The target is the bacterial HTH-type transcriptional regulator SarZ.

Target sequence: MYVENSYLSKQLCFLFYVSSKEIIKKYTNYLKEYDLTYTGYIVLMAIENDEKLNIKKLGERVFLDSGTLTPLLKKLEKKDYVVRTREEKDERNLQISLTEQGKAIKSPLAEISVKVFNEFNISEREASDIINNLRNFVSKNFDYSDKK

Starting binder sequence: SSYFEAVFEFLEKQLEYAIKKGNPKQAKLIEKVSRRVMKIAEEMIERELEELSSGSSSEEEELRRLRRSLRRRNSRIIRLVKEFLRRKQ

Folding the sequences together gives this model.
């Protein structure tokens, strides 16, 4: 049990740091079976099954820059989860889409989220409150948009 | 709204895509995932209901309503997969 009344236990930055680190660690354990990192999992879940999108748009969606995304997408392509297509008329516009294997893995990957959730000592109401508060916090404070 | 409802909504969309593309292997996988998710949801809701045994009837009613909603979603997925597989053969 975490000790109350210390300076860090009341700091937003520390609470986010611990939560992120420990949650990603739990995902990593389940993702080993698929040879995926947490960011690989996020990228696959972020692409719709019938969608083609460029790296810039994907990066805006998942809060990752192209320097991080490019090597990740190369790894996912080697695993046959994504296709990177360079259009002949627009060689600067690399398009990303899911393979059939990439589409198929999304359902078992969604189950990993449930397994991680099940490890938390949390009620449905508590989870809903945290989700709503975090969605609101992210929306208000971080510079991203569906269209930019 | 609830975490589990969002998960079932995702699985329903995956199933719609699998049926549209005529992919029985994927439809069967989605059904298996849905059943396992429902098992986890049942266990969590049951624990919460046991903790409310002397508590608020409003919270108990909300949990029971959620359980019924998730059961309907899971049953619908199972029925749609069964119907899809029957039509494929």
């Amino acid at each position: 049990m975490y000790v109350e009344n210390s300076y860090l236990s009341k700091q937003l930055c520390f609470l986010f740091y611990v939560s992120s680190k420990e949650i990603i660690k739990k995902y990593t354990n389940y993702l080993k079976e698929y040879d995926l990192t947490y960011t690989g999992y996020i990228v696959l879940m972020a692409i719709e099954n019938d969608e083609k999108l460029n790296i810039k748009k994907l990066g805006e969606r998942v809060f990752l820059d192209s320097g991080t995304l490019t090597p990740l997408l190369k790894k996912l392509e080697k695993k046959d989860y994504v296709v990177r297509t360079r259009e002949e008329k627009d060689e600067r516009n690399l398009q990303i889409s899911l393979t059939e294997q990439g589409k198929a893995i999304k359902s078992p990957l969604a189950e990993i989220s449930v397994k991680v959730f099940n490890e938390f000592n949390i009620s449905e109401r508590e989870a809903s409150d945290i989700i709503n508060n975090l969605r609101n916090f992210v929306s208000k404070n971080f510079d991203y948009s569906d269209k930019k | 709204s609830s975490y589990f409802e969002a998960v079932f909504e995702f699985l329903e969309k995956q199933l719609e895509y699998a049926i549209k593309k005529g992919n029985p292997k994927q439809a069967k996988l989605i059904e298996k995932v849905s059943r396992r998710v429902m098992k986890i949801a049942e266990e969590m809701i049951e624990r919460e209901l046991e903790e409310l045994s002397s508590g608020s009837s409003s919270e108990e009613e909300e949990l029971r309503r959620l359980r019924r909603s998730l059961r309907r979603r899971n049953s619908r997925i199972i029925r749609l997969v069964k119907e899809f597989l029957r039509r494929k053969q």

Every structure and binding outcome here is a computed prediction, not a measurement.

## Mutant 1

The binder's replacements are Gln14 to Glu and Glu59 to Tyr. In helix 1, Gln14 contacts target Asn49, Lys103 and Lys106; in helix 3, Glu59 forms a salt bridge with target Arg125. Swap in both and the design ends up a stronger predicted binder, so they are kept. Glu14 retains a hydrogen bond to Asn49 and pairs its charge with Lys106, while Tyr59 hydrogen-bonds to the target backbone at Glu124 and Arg125. Either could explain the gain.

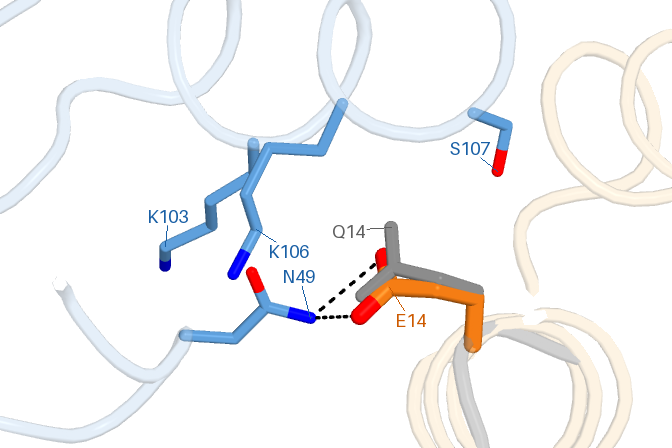
Binder Gln14 (gray) to Glu (orange), with target Asn49, Lys103, Lys106 and Ser107 (blue). Here and below, any dashes link polar atoms that lie close in one sampled model; the text counts only contacts that most of the models share.

## Mutant 2

Binder Leu11 to Ser, Glu14 to Asn and Leu63 to Tyr alter contacts with target Ser107, Asn49/Lys106 and Glu124, respectively. The modeled complex suggests that they greatly loosen binding versus the best design so far. Ser11 loses contact, Asn14 keeps only Asn49, and Tyr63 bonds to the backbone of target Arg125. Lost packing and charge pairing probably outweigh the new bond.

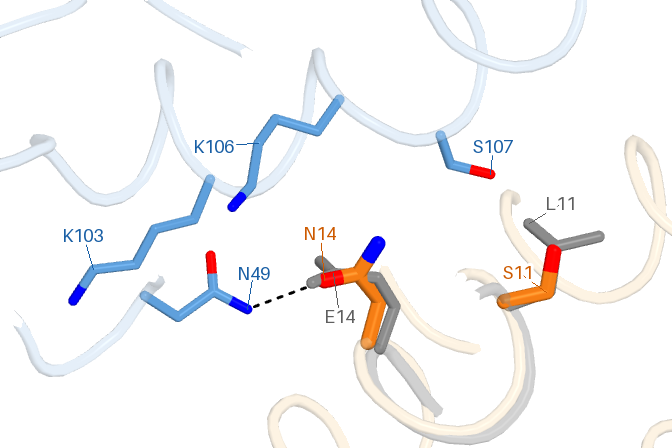
Glu14 to Asn and Leu11 to Ser, with target Asn49, Lys106 and Ser107.

## Mutant 3

The binder takes Tyr3 to Phe, Phe4 to Leu and, in helix 2, Gln26 to Ile. Tyr3 hydrogen-bonds to target Ser113 and Val114, Phe4 touches target Phe117, and Gln26 bonds to target Ala104. These replacements are expected to raise affinity and are carried forward. Phe3 rests against Ser113, Val114 and Phe117, Ile26 meets Ala104, and Leu4 makes little contact. Nonpolar packing may suit these patches better than the lost hydrogen bonds.

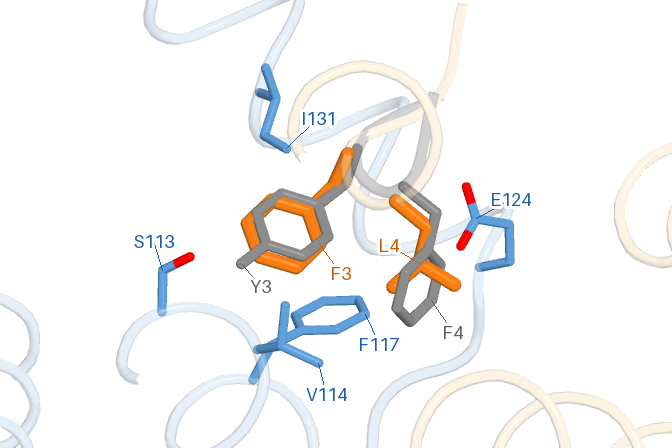
Tyr3 to Phe and Phe4 to Leu, with target Ser113, Val114 and Phe117.

## Mutant 4

Binder Lys13 to Tyr, Leu29 to Val and Ile30 to Asn involve residues that respectively pair with target Glu48, touch Pro108 and graze Ser107. Against the best design so far, predicted binding is judged far worse. Val29 still reaches Pro108, while Tyr13 and Asn30 hydrogen-bond to Glu48 and Ser107. The contacts do not explain so large a loss.

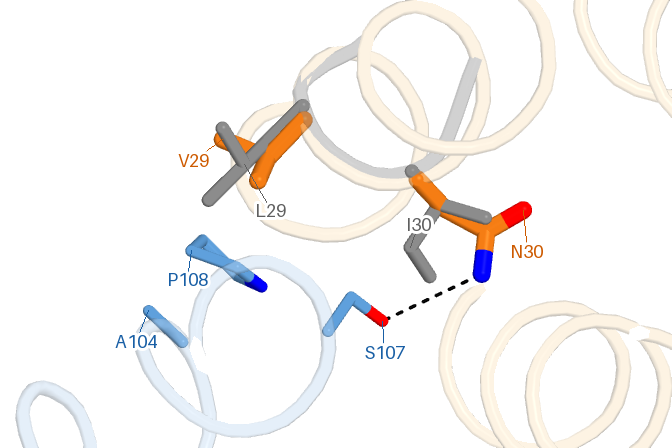
Leu29 to Val and Ile30 to Asn, with target Ser107 and Pro108.

## Mutant 5

The binder receives Ala6 to Asp, Leu29 to Ile and Met44 to Arg. Ala6 has no lasting partner, Leu29 touches target Pro108, and Met44 in helix 2 lies against target Phe117 and Asn118. In the model, the replacements render the binder stickier, and all are retained. Arg44 preserves the packing and adds hydrogen bonds to target Asn118 and the Ile122 backbone, plus a salt bridge to Glu124. That is a plausible cause, although it is not tested alone.

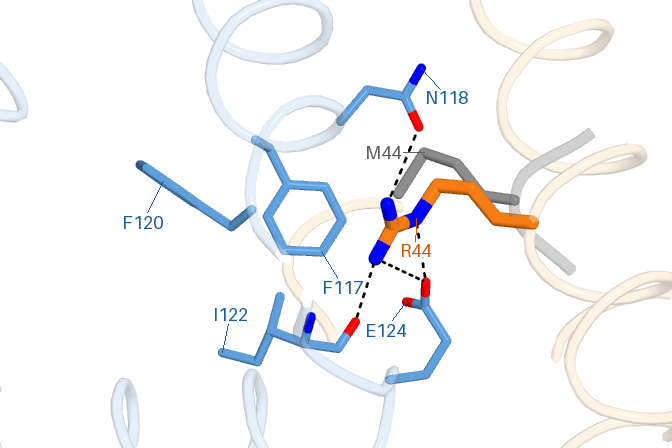
Met44 to Arg, with target Phe117, Asn118, Ile122 and Glu124.

## Mutant 6

Lys20 to Arg, Gly55 to Ser and Arg67 to Leu affect binder residues without stable target contacts. Predicted affinity afterward is about unchanged, and they are not kept. Arg20 gains a salt bridge to target Asp50, perhaps too exposed to water to add much.

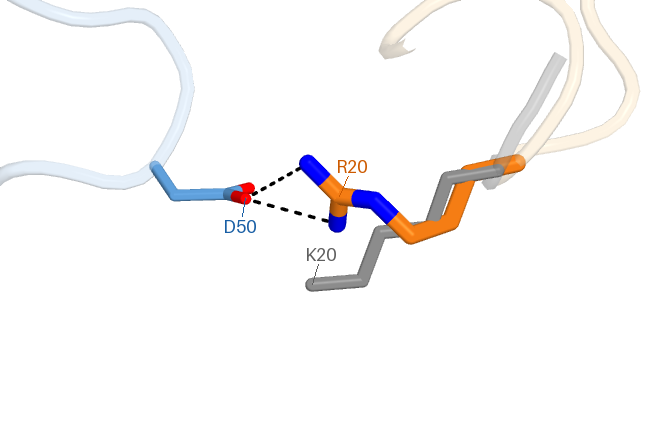
Lys20 to Arg, with target Asp50.

## Mutant 7

In the binder, Lys25 to Arg replaces a residue with no regular partner, and Ile30 to Val one that brushes target Ser107. With these swapped in, the binder is predicted to bind much like the best design so far, which stands. Arg25 hydrogen-bonds to target Gln101, apparently to little effect, and Val30 remains marginal.

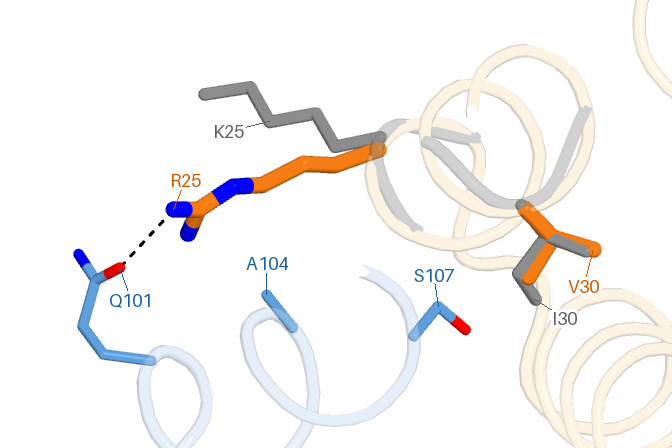
Lys25 to Arg and Ile30 to Val, with target Gln101 and Ser107.

## Mutant 8

The binder's replacements are Tyr17 to Asp, Ile40 to Asn and Arg44 to Val. Tyr17 covers target Asn49, Asp50 and Lys103, Ile40 touches target Val114 and Asn118, and Arg44 holds the network described above. The modeled complex suggests much looser binding. Asp17 and Asn40 form hydrogen bonds, but Asp17 sits near the like-charged Asp50, and Val44 only grazes Asn118. Repulsion and the lost network may both contribute.

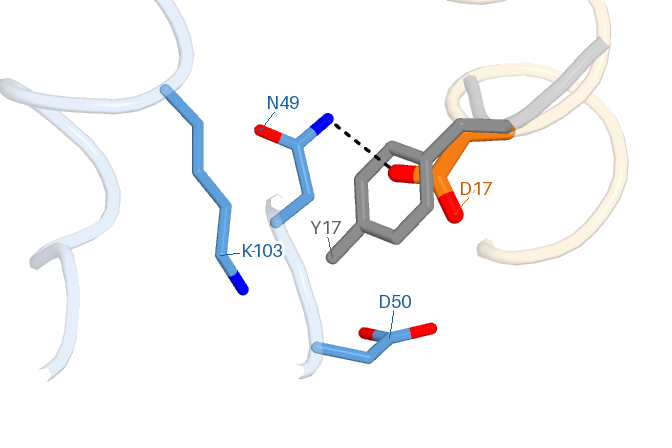
Tyr17 to Asp, with target Asn49, Asp50 and Lys103.

## Mutant 9

Binder Ile30 to His and Arg44 to Leu alter a faint contact with target Ser107 and the network around target Asn118. The pair is expected to lower affinity. His30 hydrogen-bonds to Ser107, while Leu44 still lies against target Phe117 and Asn118 but makes no polar bonds. Packing alone may be insufficient at position 44, though His30 could share responsibility.

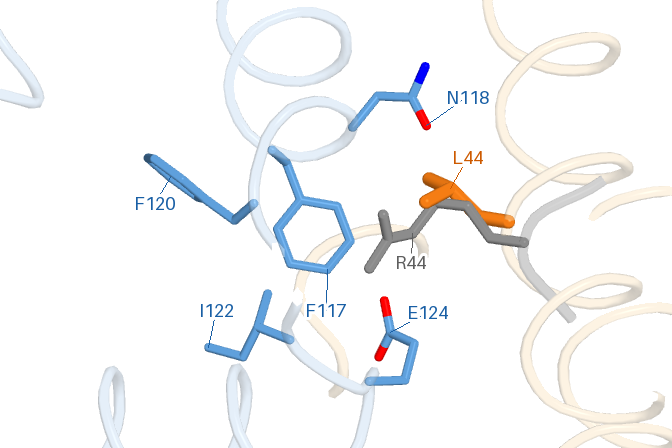
Arg44 to Leu, with target Phe117, Asn118, Ile122 and Glu124.

## Mutant 10

This mutant combines binder Lys13 to Glu, Ile26 to Met and Arg44 to Tyr. Lys13 now lacks a stable partner, Ile26 touches target Lys103 and Ala104, and Arg44 reaches target Phe117, Asn118, Ile122 and Glu124. Its predicted binding is judged roughly equivalent, and it is not adopted. Met26 keeps the same partners, while Tyr44 touches Phe117 and bonds to the backbone of Ile122 and Glu124. A long hydrogen-bond donor thus seems able to stand in for arginine.

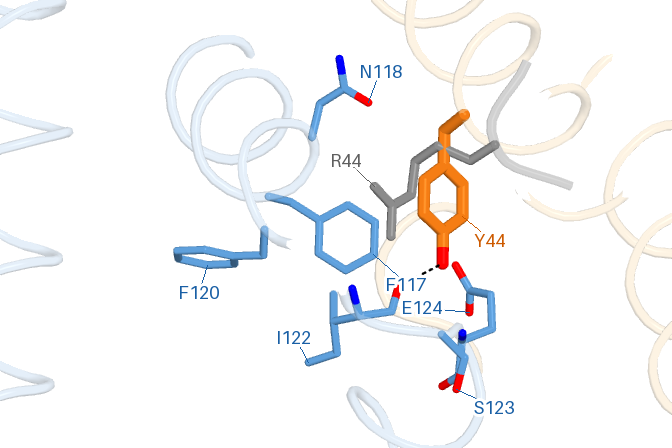
Arg44 to Tyr, with target Phe117, Ile122 and Glu124.

## Mutant 11

The binder takes Phe3 to Tyr, Phe10 to Leu and Arg44 to Thr. Phe3 contacts target Ser113, Val114, Phe117 and Ile131; Phe10 contacts target Met45, Lys106 and Ala110; Arg44 holds its polar network. The replacements render the modeled binder far less sticky. Tyr3 meets only target Phe117 and Ala127, Leu10 only Ala110, and Thr44 only Asn118. Eroding several anchors together probably explains the drop.

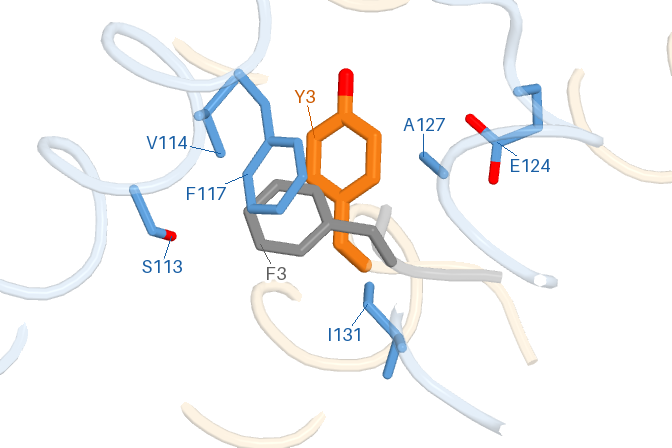
Phe3 to Tyr, with target Val114, Phe117, Ala127 and Ile131.

## Mutant 12

Lys25 to Arg and, in a loop, Ser56 to Asp replace binder residues that do not consistently reach the target. Computed affinity afterward is essentially unchanged, and neither is kept. Arg25 skims the target, while Asp56 pairs with target Arg125, possibly too flexibly to help.

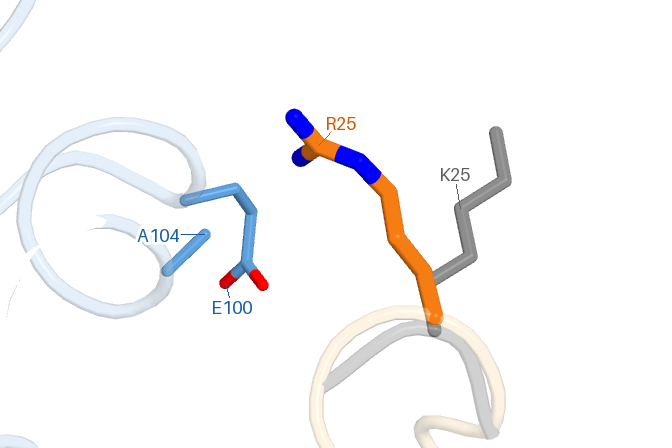
Lys25 to Arg, with target Glu100 and Ala104.

## Mutant 13

Binder Glu14 to Ala, Tyr17 to Glu and Ile26 to Thr change residues that together contact target Asn49, Asp50, Lys103, Ala104 and Lys106. Swapping them in yields a weaker predicted binder. Ala14 loses its bonds to Asn49 and Lys106, and Thr26 touches only Ala104. Glu17 bonds to Asn49 and pairs with Lys103, which apparently does not compensate.

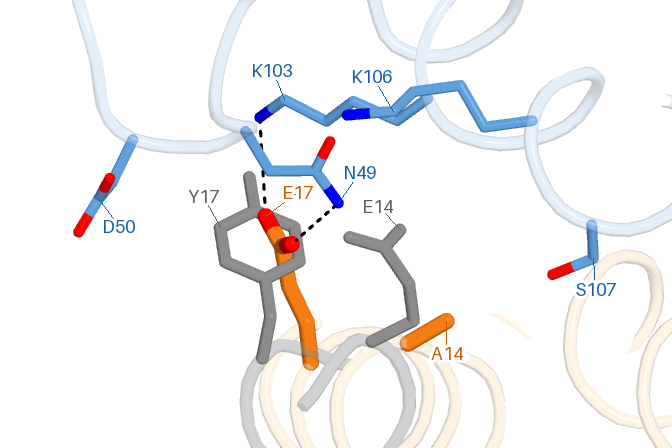
Tyr17 to Glu and Glu14 to Ala, with target Asn49, Lys103 and Lys106.

## Mutant 14

Binder helix 2 receives Val33 to Phe, Val37 to Leu and Ile40 to Arg. Val33 sits against target Ser107, Pro108 and Glu111, and the other two against target Val114. The modeled complex points to greatly loosened binding. These contacts persist, and Arg40 pairs with Glu111 but approaches the positive target Lys115. Repulsion and crowding by larger side chains are both plausible causes.

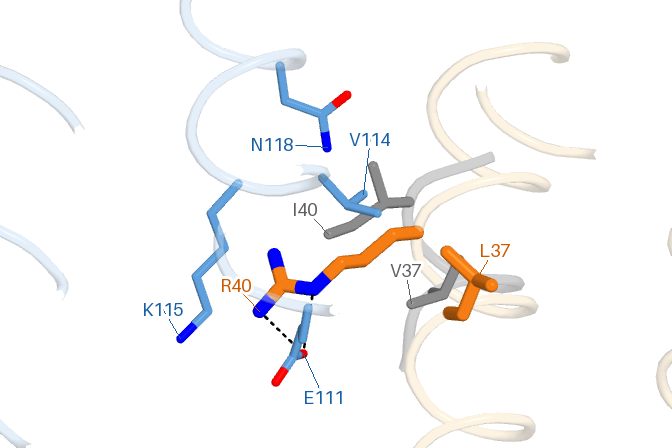
Ile40 to Arg and Val37 to Leu, with target Glu111, Val114 and Lys115.

## Mutant 15

Binder Val7 to Asn, Ile29 to Ala and Leu63 to Pro replace residues touching target Val114, Pro108 and Glu124, respectively. They are expected to lower affinity. Asn7 adds a hydrogen bond to target Ser113, but Ala29 and Pro63 lose contact. Reduced packing is a likely cause, and proline may also distort helix 3.

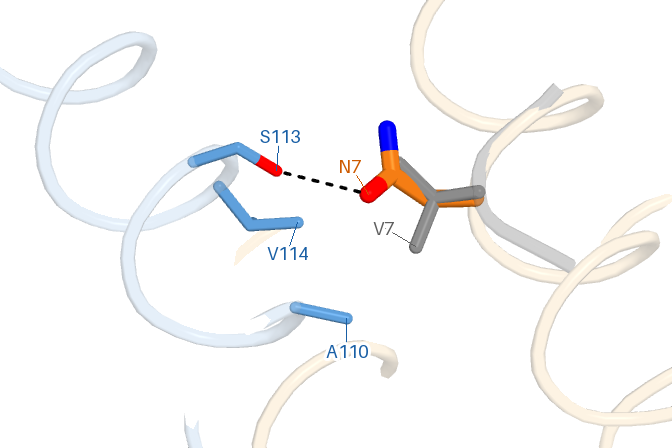
Val7 to Asn, with target Ala110, Ser113 and Val114.

## Mutant 16

The binder's replacements are Leu4 to Gln and Val33 to Arg. Leu4 hardly meets the target, whereas Val33 contacts target Ser107, Pro108 and Glu111. Predicted binding is judged worse than that of the best design so far. Gln4 reaches target Phe117 and Arg33 adds a salt bridge to Glu111, so the contacts leave the loss unexplained, although position 33 may lack room.

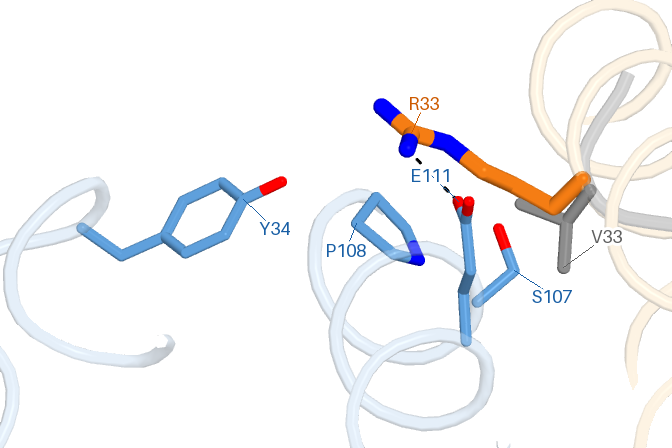
Val33 to Arg, with target Ser107, Pro108 and Glu111.

## Mutant 17

Lys20 to Arg and Lys25 to Arg change binder residues lacking persistent target partners. They render the modeled binder no more or less sticky and are not retained. Arg20 again pairs with target Asp50, and Arg25 grazes target Ala104, suggesting that these peripheral contacts add little.

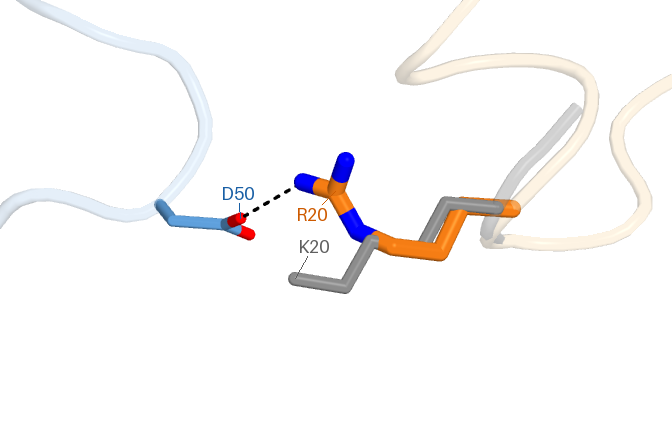
Lys20 to Arg, with target Asp50.

## Final design and what the predictions favor

The overall best design is mutant 5, which also carries the replacements of mutants 1 and 3. It is predicted to bind far better than the starting binder, with a confidently modeled interface.

Final binder sequence: SSFLEDVFEFLEKELEYAIKKGNPKIAKIIEKVSRRVMKIAEERIERELEELSSGSSSYEEELRRLRRSLRRRNSRIIRLVKEFLRRKQ

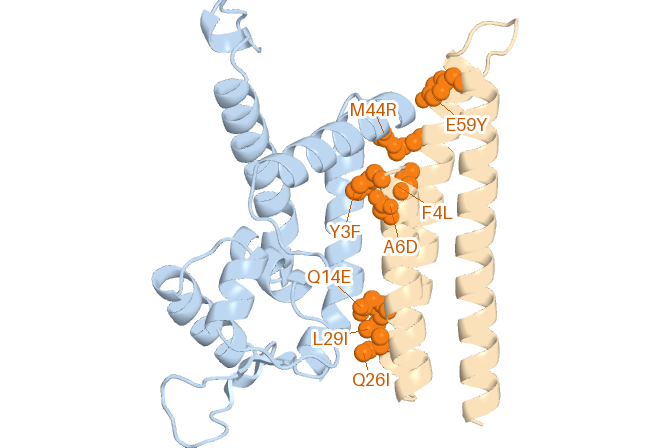
The final complex, with the target pale blue, the binder pale orange and side chains that differ from the start as orange spheres.

Because replacements come in groups, preferences at single positions are inferences. In binder helix 1, the predictions favor phenylalanine at position 3, against target Val114 and Phe117, and at position 10, against target Met45 and Ala110, with aliphatic residues at 7 and 11. They also favor an acid at 14 facing target Lys106, and tyrosine at 17 across target Asn49, Asp50 and Lys103.

In helix 2, they favor aliphatic side chains at 26, 29, 33, 37 and 40 along the target surface from Ala104 to Asn118, kept small at 33 and 37. Position 44 does best with a long hydrogen-bond donor, arginine or tyrosine, that reaches the backbone of target Ile122. In helix 3, binder Tyr59 and Leu63 engage target Glu124 and Arg125.

The predictions disfavor shortening these anchors, placing polar residues at binder position 30, putting proline in helix 3, and bringing like charges near target Asp50 or Lys115. Extra salt bridges from binder positions 20 and 56 bring no evident predicted gain.